The target is the curli assembly protein CsgC from Pollutimonas.

Target sequence: MVADSNIQVWLETFAKAQPAVVVPYVRSSADTTLRYKVRTVKKSDTGKTVIGQGGVVTVLANVPAALSHMSLSRTPNDECEIDLVLSEAGAADRNYHFKCPD

Starting binder: DEELRGRLEALFRAEQVKEFIREILRELRDIDGDVRRFLEQVIREADREVRRVRIEGPRLWFFFEGGEFWAEWLSPAYARVVRRLFRRFAQ

In silico complex, binder last:
Amino acid sequence: MVADSNIQVWLETFAKAQPAVVVPYVRSSADTTLRYKVRTVKKSDTGKTVIGQGGVVTVLANVPAALSHMSLSRTPNDECEIDLVLSEAGAADRNYHFKCPD
Amino acid sequence: DEELRGRLEALFRAEQVKEFIREILRELRDIDGDVRRFLEQVIREADREVRRVRIEGPRLWFFFEGGEFWAEWLSPAYARVVRRLFRRFAQ
């Protein structure tokens, strides 16, 4: 398996915020412009919430860029997932799936 | 309910988006906290040229130049309120 070193994606959690704020970050080895779509799905005993955001981010080589800010209330029994799609001109879409941070 | 069928979509000016959301929050005080914060986030983004609002089924969309925000949260009861307010504030 060859790791894709051109684009790296991760989540950061700012737990001191109330509720916690979760931010997807991207880093690219080259200057690029990315279109992104983020979808958060949280399921709990009381129901299901789905929230989505999309936009464009200009990414400077090797400088992390924030994609969106998500305030997420968590309870012990919820299930919470984040899907991210990155689109770059001339390239296939890249899909990422994360469990929401606790 | 027959009035919940179909898609509503219209152009909104930024101030109309803000007032629409403020009225949603005023009338629906018991919504999920994550949805309330989502709506408050859209108010902050409305100055960035929100152009279109859509309601389809349980989903509410806000389209901006270069971006979008949406949430899937409309029960039938919530949808009746939100669709009524949509019609009041649409251009």

All structures here are predicted, and every verdict on binding is computed from those models rather than measured.

## Variant 1: D34K + F69Q

Binder D34, in helix 2, forms a salt bridge with target K42 and hydrogen bonds to target S73, while F69, in strand 4, rests against target Q53. Predicted binding with D34K + F69Q worsens sharply, so the starting design remains the reference.

Q69 still meets Q53, but K34 merely lies against K42. Trading the salt bridge and hydrogen bonds for like charges is the likely problem.

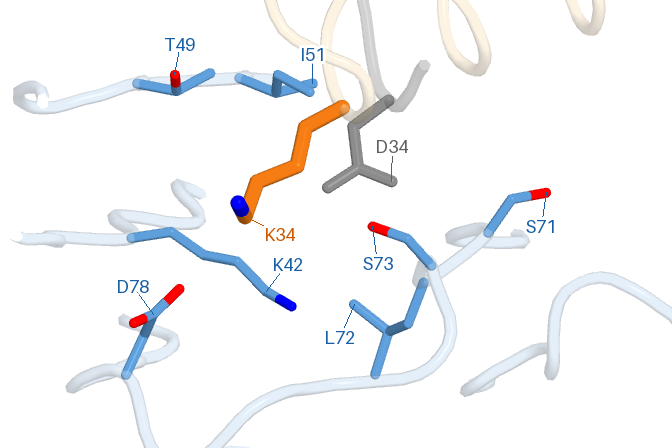
D34K near target K42 and S73, with the old side chain gray, the new one orange and target residues blue. Throughout, dashed lines are the polar contacts of just the one model drawn; the text counts only contacts that most of the models share.

## Variant 2: F12M + L60V

Binder F12 (strand 1) and L60 (strand 3) have no consistent target contact. With the reference as the baseline, F12M + L60V leaves predicted affinity about level. Neither new side chain engages the target, which probably explains the indifference, and the reference stands.

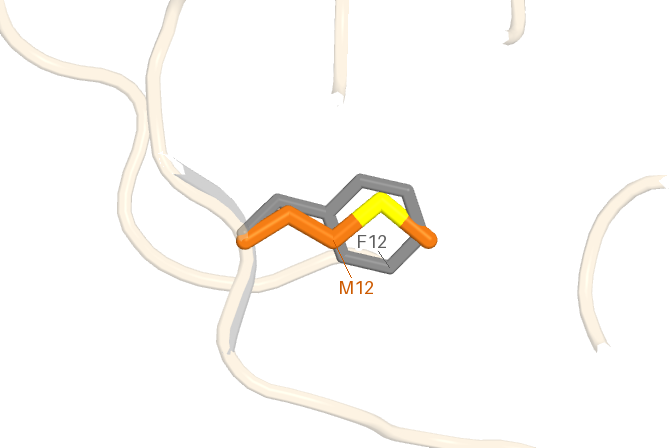
F12M, with no target residue close enough to draw.

## Variant 3: W73F + S75T

Binder W73, in strand 4, and S75, in the following loop, also lack stable target contacts. Engineered into the reference, W73F + S75T tightens predicted binding, and this variant becomes the reference.

Neither F73 nor T75 holds on to the target, so contacts do not explain the gain.

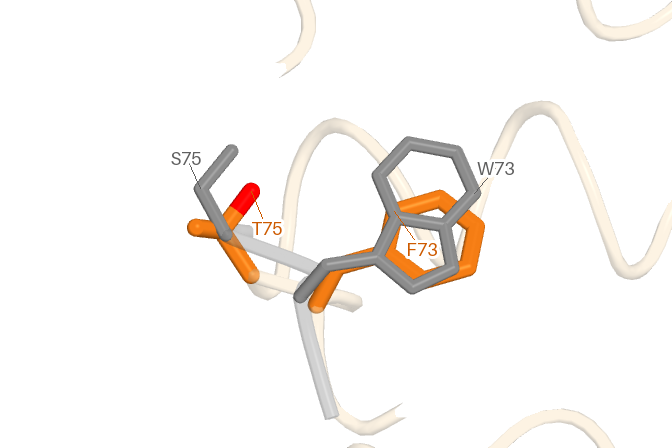
W73F and S75T, with no target residues in range.

## Variant 4: F38Y + F69L

Binder F38, in helix 2, sits against target I51, and F69 against target Q53. Modelled binding with F38Y + F69L worsens, and both substitutions are dropped.

Y38 and L69 keep the same partners. The added hydroxyl or the lost ring may fit less well, but the contacts do not single out either.

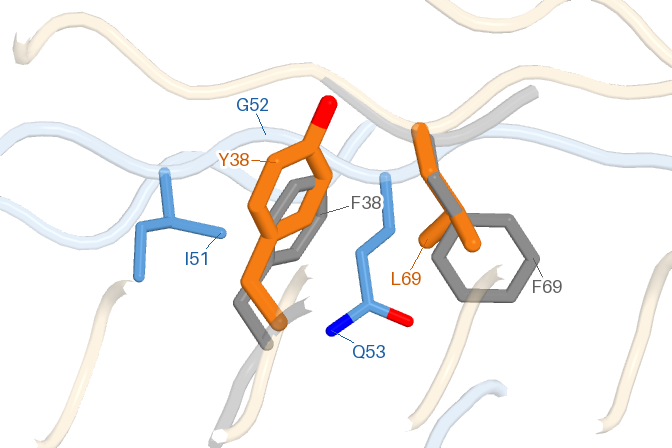
F38Y and F69L beside target I51, G52 and Q53.

## Variant 5: D34K + R37N

Binder D34 holds target K42 and S73. R37, a helical turn away, lies against target P19 and S71 and also hydrogen bonds to S73. Relative to the reference, D34K + R37N greatly lowers predicted affinity and is discarded.

K34 only leans on K42, and the shorter N37 keeps just P19. Binder D32 picks up a salt bridge with K42, apparently too little to offset losing the bonds to S73.

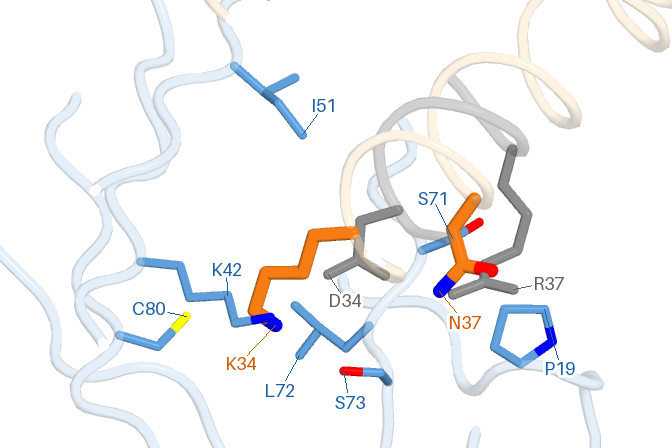
D34K and R37N near target P19, K42, S71 and S73.

## Variant 6: E2P + F64L

Binder E2, in the N-terminal loop, has no regular partner, and F64, in strand 3, grazes target G54. Introduced into the reference, E2P + F64L roughly preserves predicted binding and is not adopted.

Neither new residue engages the target. Binder G66 loses its backbone hydrogen bond to target V56, suggesting that this bond is dispensable.

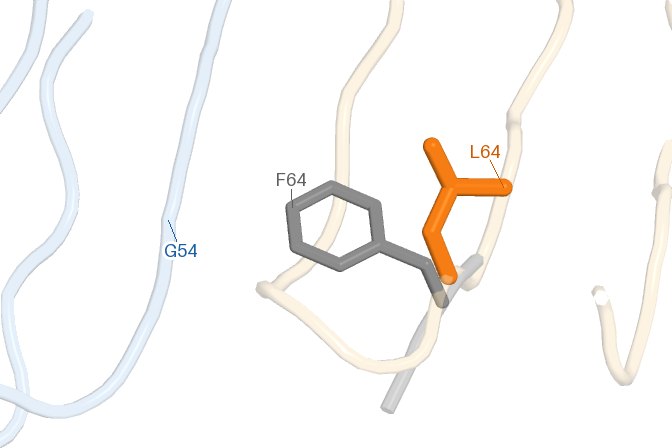
F64L near target G54.

## Variant 7: V35L + E72P

Binder V35, in helix 2, brushes target T49 and I51. E72, in strand 4, lies against target V50 and pairs with its backbone. Predicted binding with V35L + E72P falls steeply, and the reference stays.

The model cannot place this binder reliably, so its contacts are unknown. Proline lacks a backbone NH and could disrupt the strand pairing, though crowding by L35 may contribute.

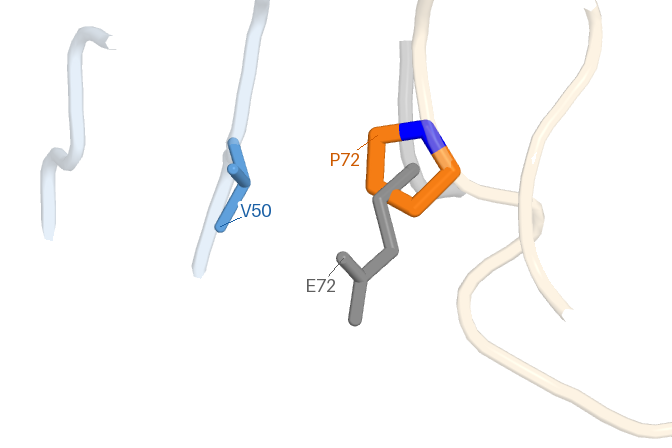
E72P beside target V50.

## Variant 8: Q41K + E68R

Binder Q41, in helix 2, hydrogen bonds to the backbone of target H69. E68, in strand 4, rests on target G54 and pairs with its backbone. Against the reference, Q41K + E68R lowers computed affinity and is set aside.

Those contacts survive and K41 adds a hydrogen bond to target Q53, but binder W70 loses target I51. That loss may matter, as may extra positive charge near target K37.

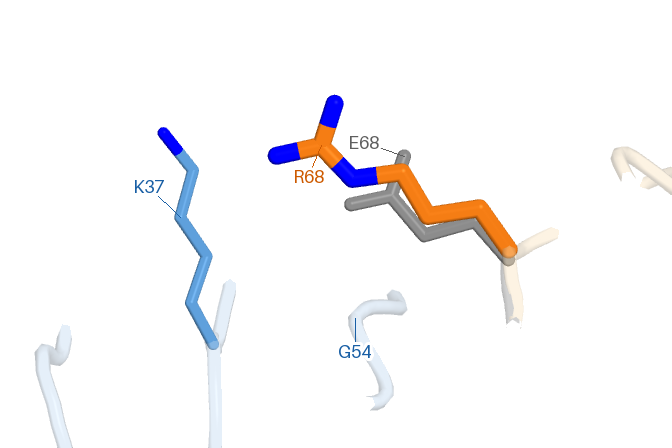
E68R near target K37 and G54.

## Variant 9: D32H + E68L

Binder D32, in the loop before helix 2, hydrogen bonds to target T49, while E68 pairs with target G54. Built into the reference, D32H + E68L loosens predicted binding, so neither is kept.

H32 only skims target K42, T49 and S73. L68 retains G54 and adds target Q53, but the binder's G66 and W70 let go of target V56 and I51, respectively. Removing acids from beside a lysine-bearing surface plausibly hurts.

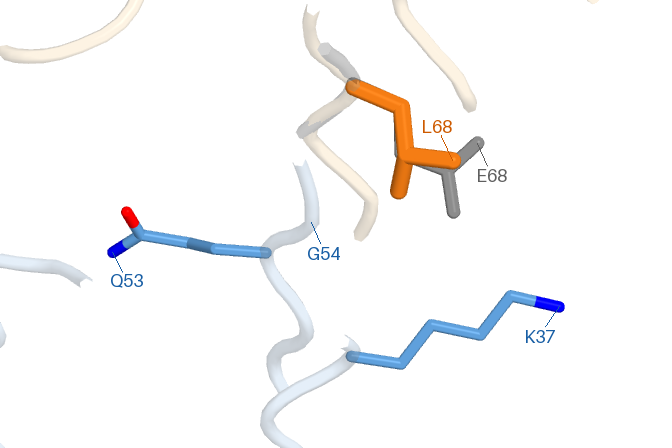
D32H's partner substitution, E68L, near target K37, Q53 and G54.

## Variant 10: L11P + G67R

Binder L11, in strand 1, has no lasting target contact, and G67, in strand 4, lightly touches target G54 and G55. Predicted binding with L11P + G67R improves, making this the new reference.

R67 hydrogen bonds to target Y36 and Q53, while P11 remains uninvolved. Binder D32 gains a salt bridge with target K42, and D34 settles against target L72 and S73, although G66 loses target V56. Arginine's long, polar reach is the likeliest explanation, but it is not tested alone.

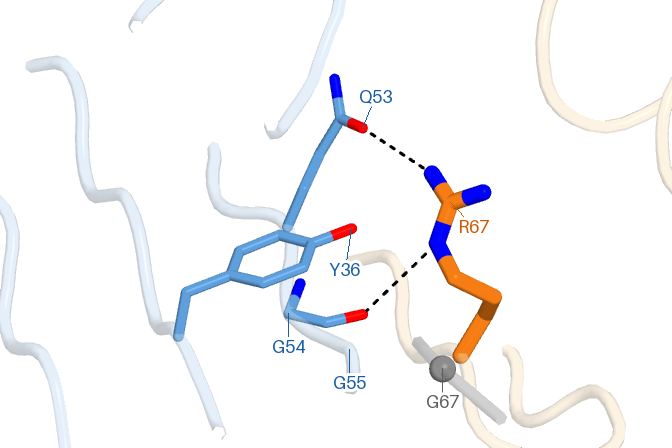
G67R among target Y36, Q53, G54 and G55.

## Variant 11: R7V + F38Q

Binder R7, in a loop, has no dependable partner, and F38 contacts target I51. Compared with the reference, R7V + F38Q keeps expected affinity near baseline and is not carried forward.

V7 stays uninvolved. Q38 retains I51 and hydrogen bonds to target Q53 and the G52 backbone, perhaps compensating for the lost ring. Binder D32 switches from target K42 to T49, and L74 leaves target K48.

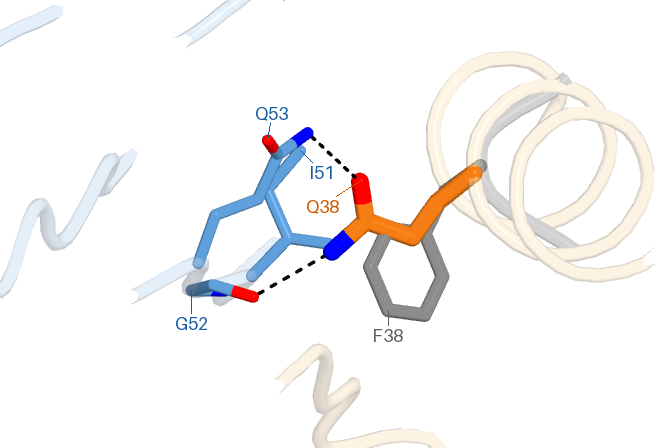
F38Q beside target I51, G52 and Q53.

## Variant 12: L60V + F64L

In the current reference, neither binder L60 nor F64 consistently touches the target. Added to it, L60V + F64L largely preserves predicted binding, and the reference is unchanged.

Both smaller side chains stay off the interface, so strand 3 seems tolerant here. Binder F38 extends to target G52 and Q53 without evident benefit.

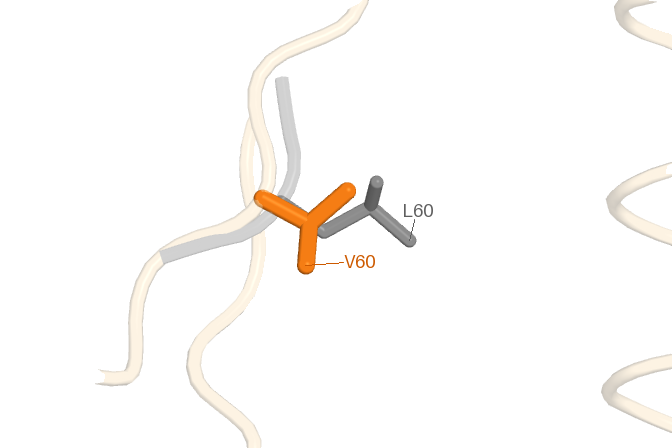
L60V, with no target residue nearby to show.

## Variant 13: F12M + F38Q

Binder F12 makes no regular target contact, while F38 leans on target I51. Modelled binding with F12M + F38Q holds about steady, and the reference stands.

M12 finds no partner, and Q38 repeats its contacts with target I51, G52 and Q53. Position 38 therefore appears not to need an aromatic ring.

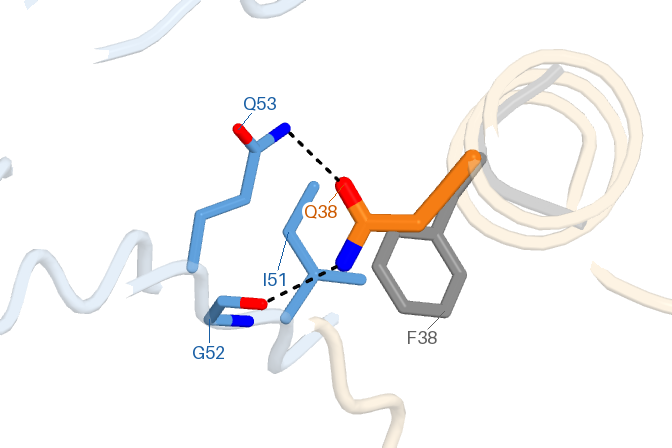
F38Q with target I51, G52 and Q53.

## Variant 14: D34Y + E72K

Binder D34 engages target K42, L72 and S73, and E72 pairs with target V50. From the reference baseline, D34Y + E72K lowers predicted affinity and is dropped.

Y34 spreads over target T40, K42, T49, I51 and L72 but gives up the salt bridge and hydrogen bonds. K72 keeps only the backbone bond to V50, and binder L74 loses target K48. Bulk seems a poor replacement for aspartate's polar grip, though E72K may share the cost.

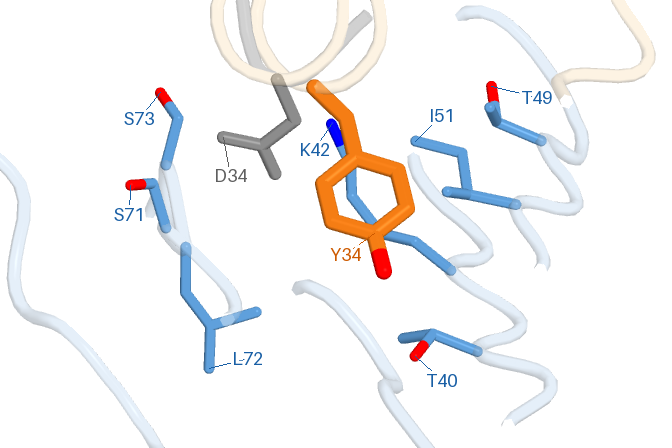
D34Y near target T40, K42, T49, I51 and L72.

## Variant 15: F38Y + R67M

Binder F38 contacts target I51, and R67 hydrogen bonds to target Y36 and Q53. Engineered into the reference, F38Y + R67M weakens predicted binding and is not retained.

Y38 keeps I51, reaches Q53 and bonds to the target's G52 backbone, whereas M67 only grazes target Y36, G54 and G55. Methionine cannot reproduce arginine's hydrogen bonds, a likely cost, but F38Y also appears in an earlier weaker variant.

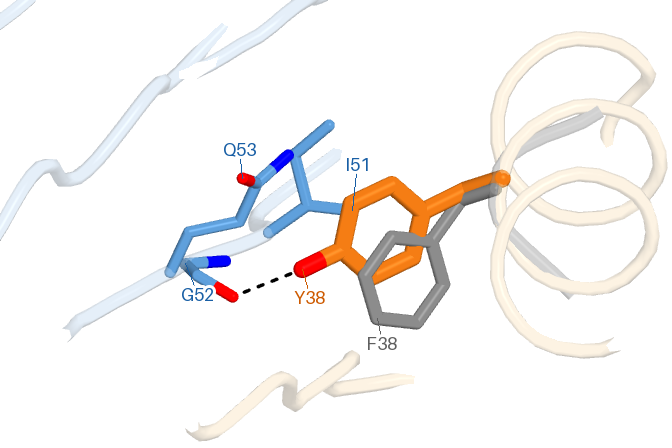
F38Y next to target I51, G52 and Q53.

## Variant 16: F38N + E45A

Binder F38 rests on target I51, while E45, further along helix 2, has no stable partner. Computed binding with F38N + E45A worsens, leaving the reference in place.

A45 stays clear. N38 keeps I51 but bonds to the target's S71 backbone, and binder R37 loses S71. Binder R59 also approaches the like-charged target R39. Asparagine may be too short to mimic glutamine, though E45A could contribute.

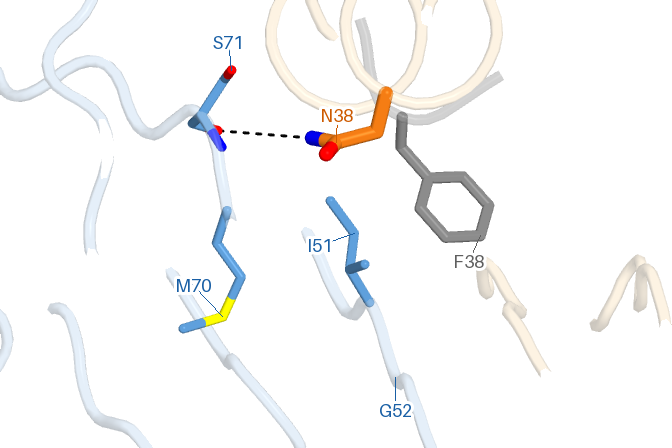
F38N near target I51, G52, M70 and S71.

## What the target wants

The best design is variant 10, carrying L11P + G67R + W73F + S75T. Its modelled interface is confident, and its predicted binding is far better than the start's.

Final binder: DEELRGRLEAPFRAEQVKEFIREILRELRDIDGDVRRFLEQVIREADREVRRVRIEGPRLWFFFEGREFWAEFLTPAYARVVRRLFRRFAQ

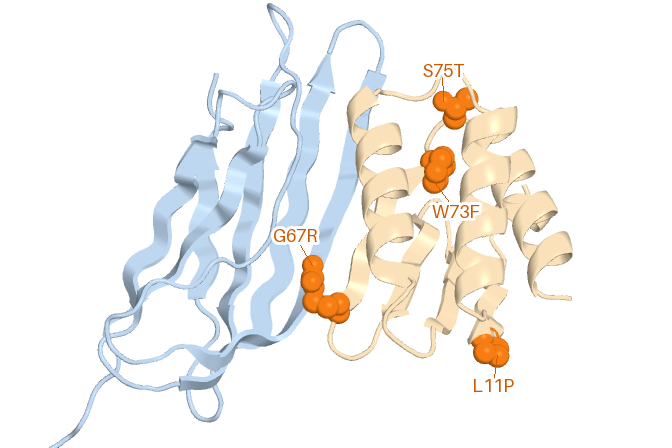
The final complex, with the target pale blue, the binder pale orange and substituted side chains as orange spheres.

The predictions favor pairing binder strand 4 with the target's strand, through backbone bonds from E68, W70 and E72 to target G54, G52 and V50. W70 also covers target R39, V50 and I51, F69 meets target Q53, and a long hydrogen bond donor, R67, reaches target Y36 and Q53.

Around helix 2, they favor aspartates at binder 32 and 34 facing target K42, with D34 and R37 bonding to target S73. Binder V35 and F38 cover target I51, and glutamine serves about as well as phenylalanine at 38.

The models argue against lysine or tyrosine at binder 34, proline at 72, tyrosine or asparagine at 38, and giving up R67 or the acids at 32 and 68. Each warning comes from paired substitutions, so individual blame remains an inference.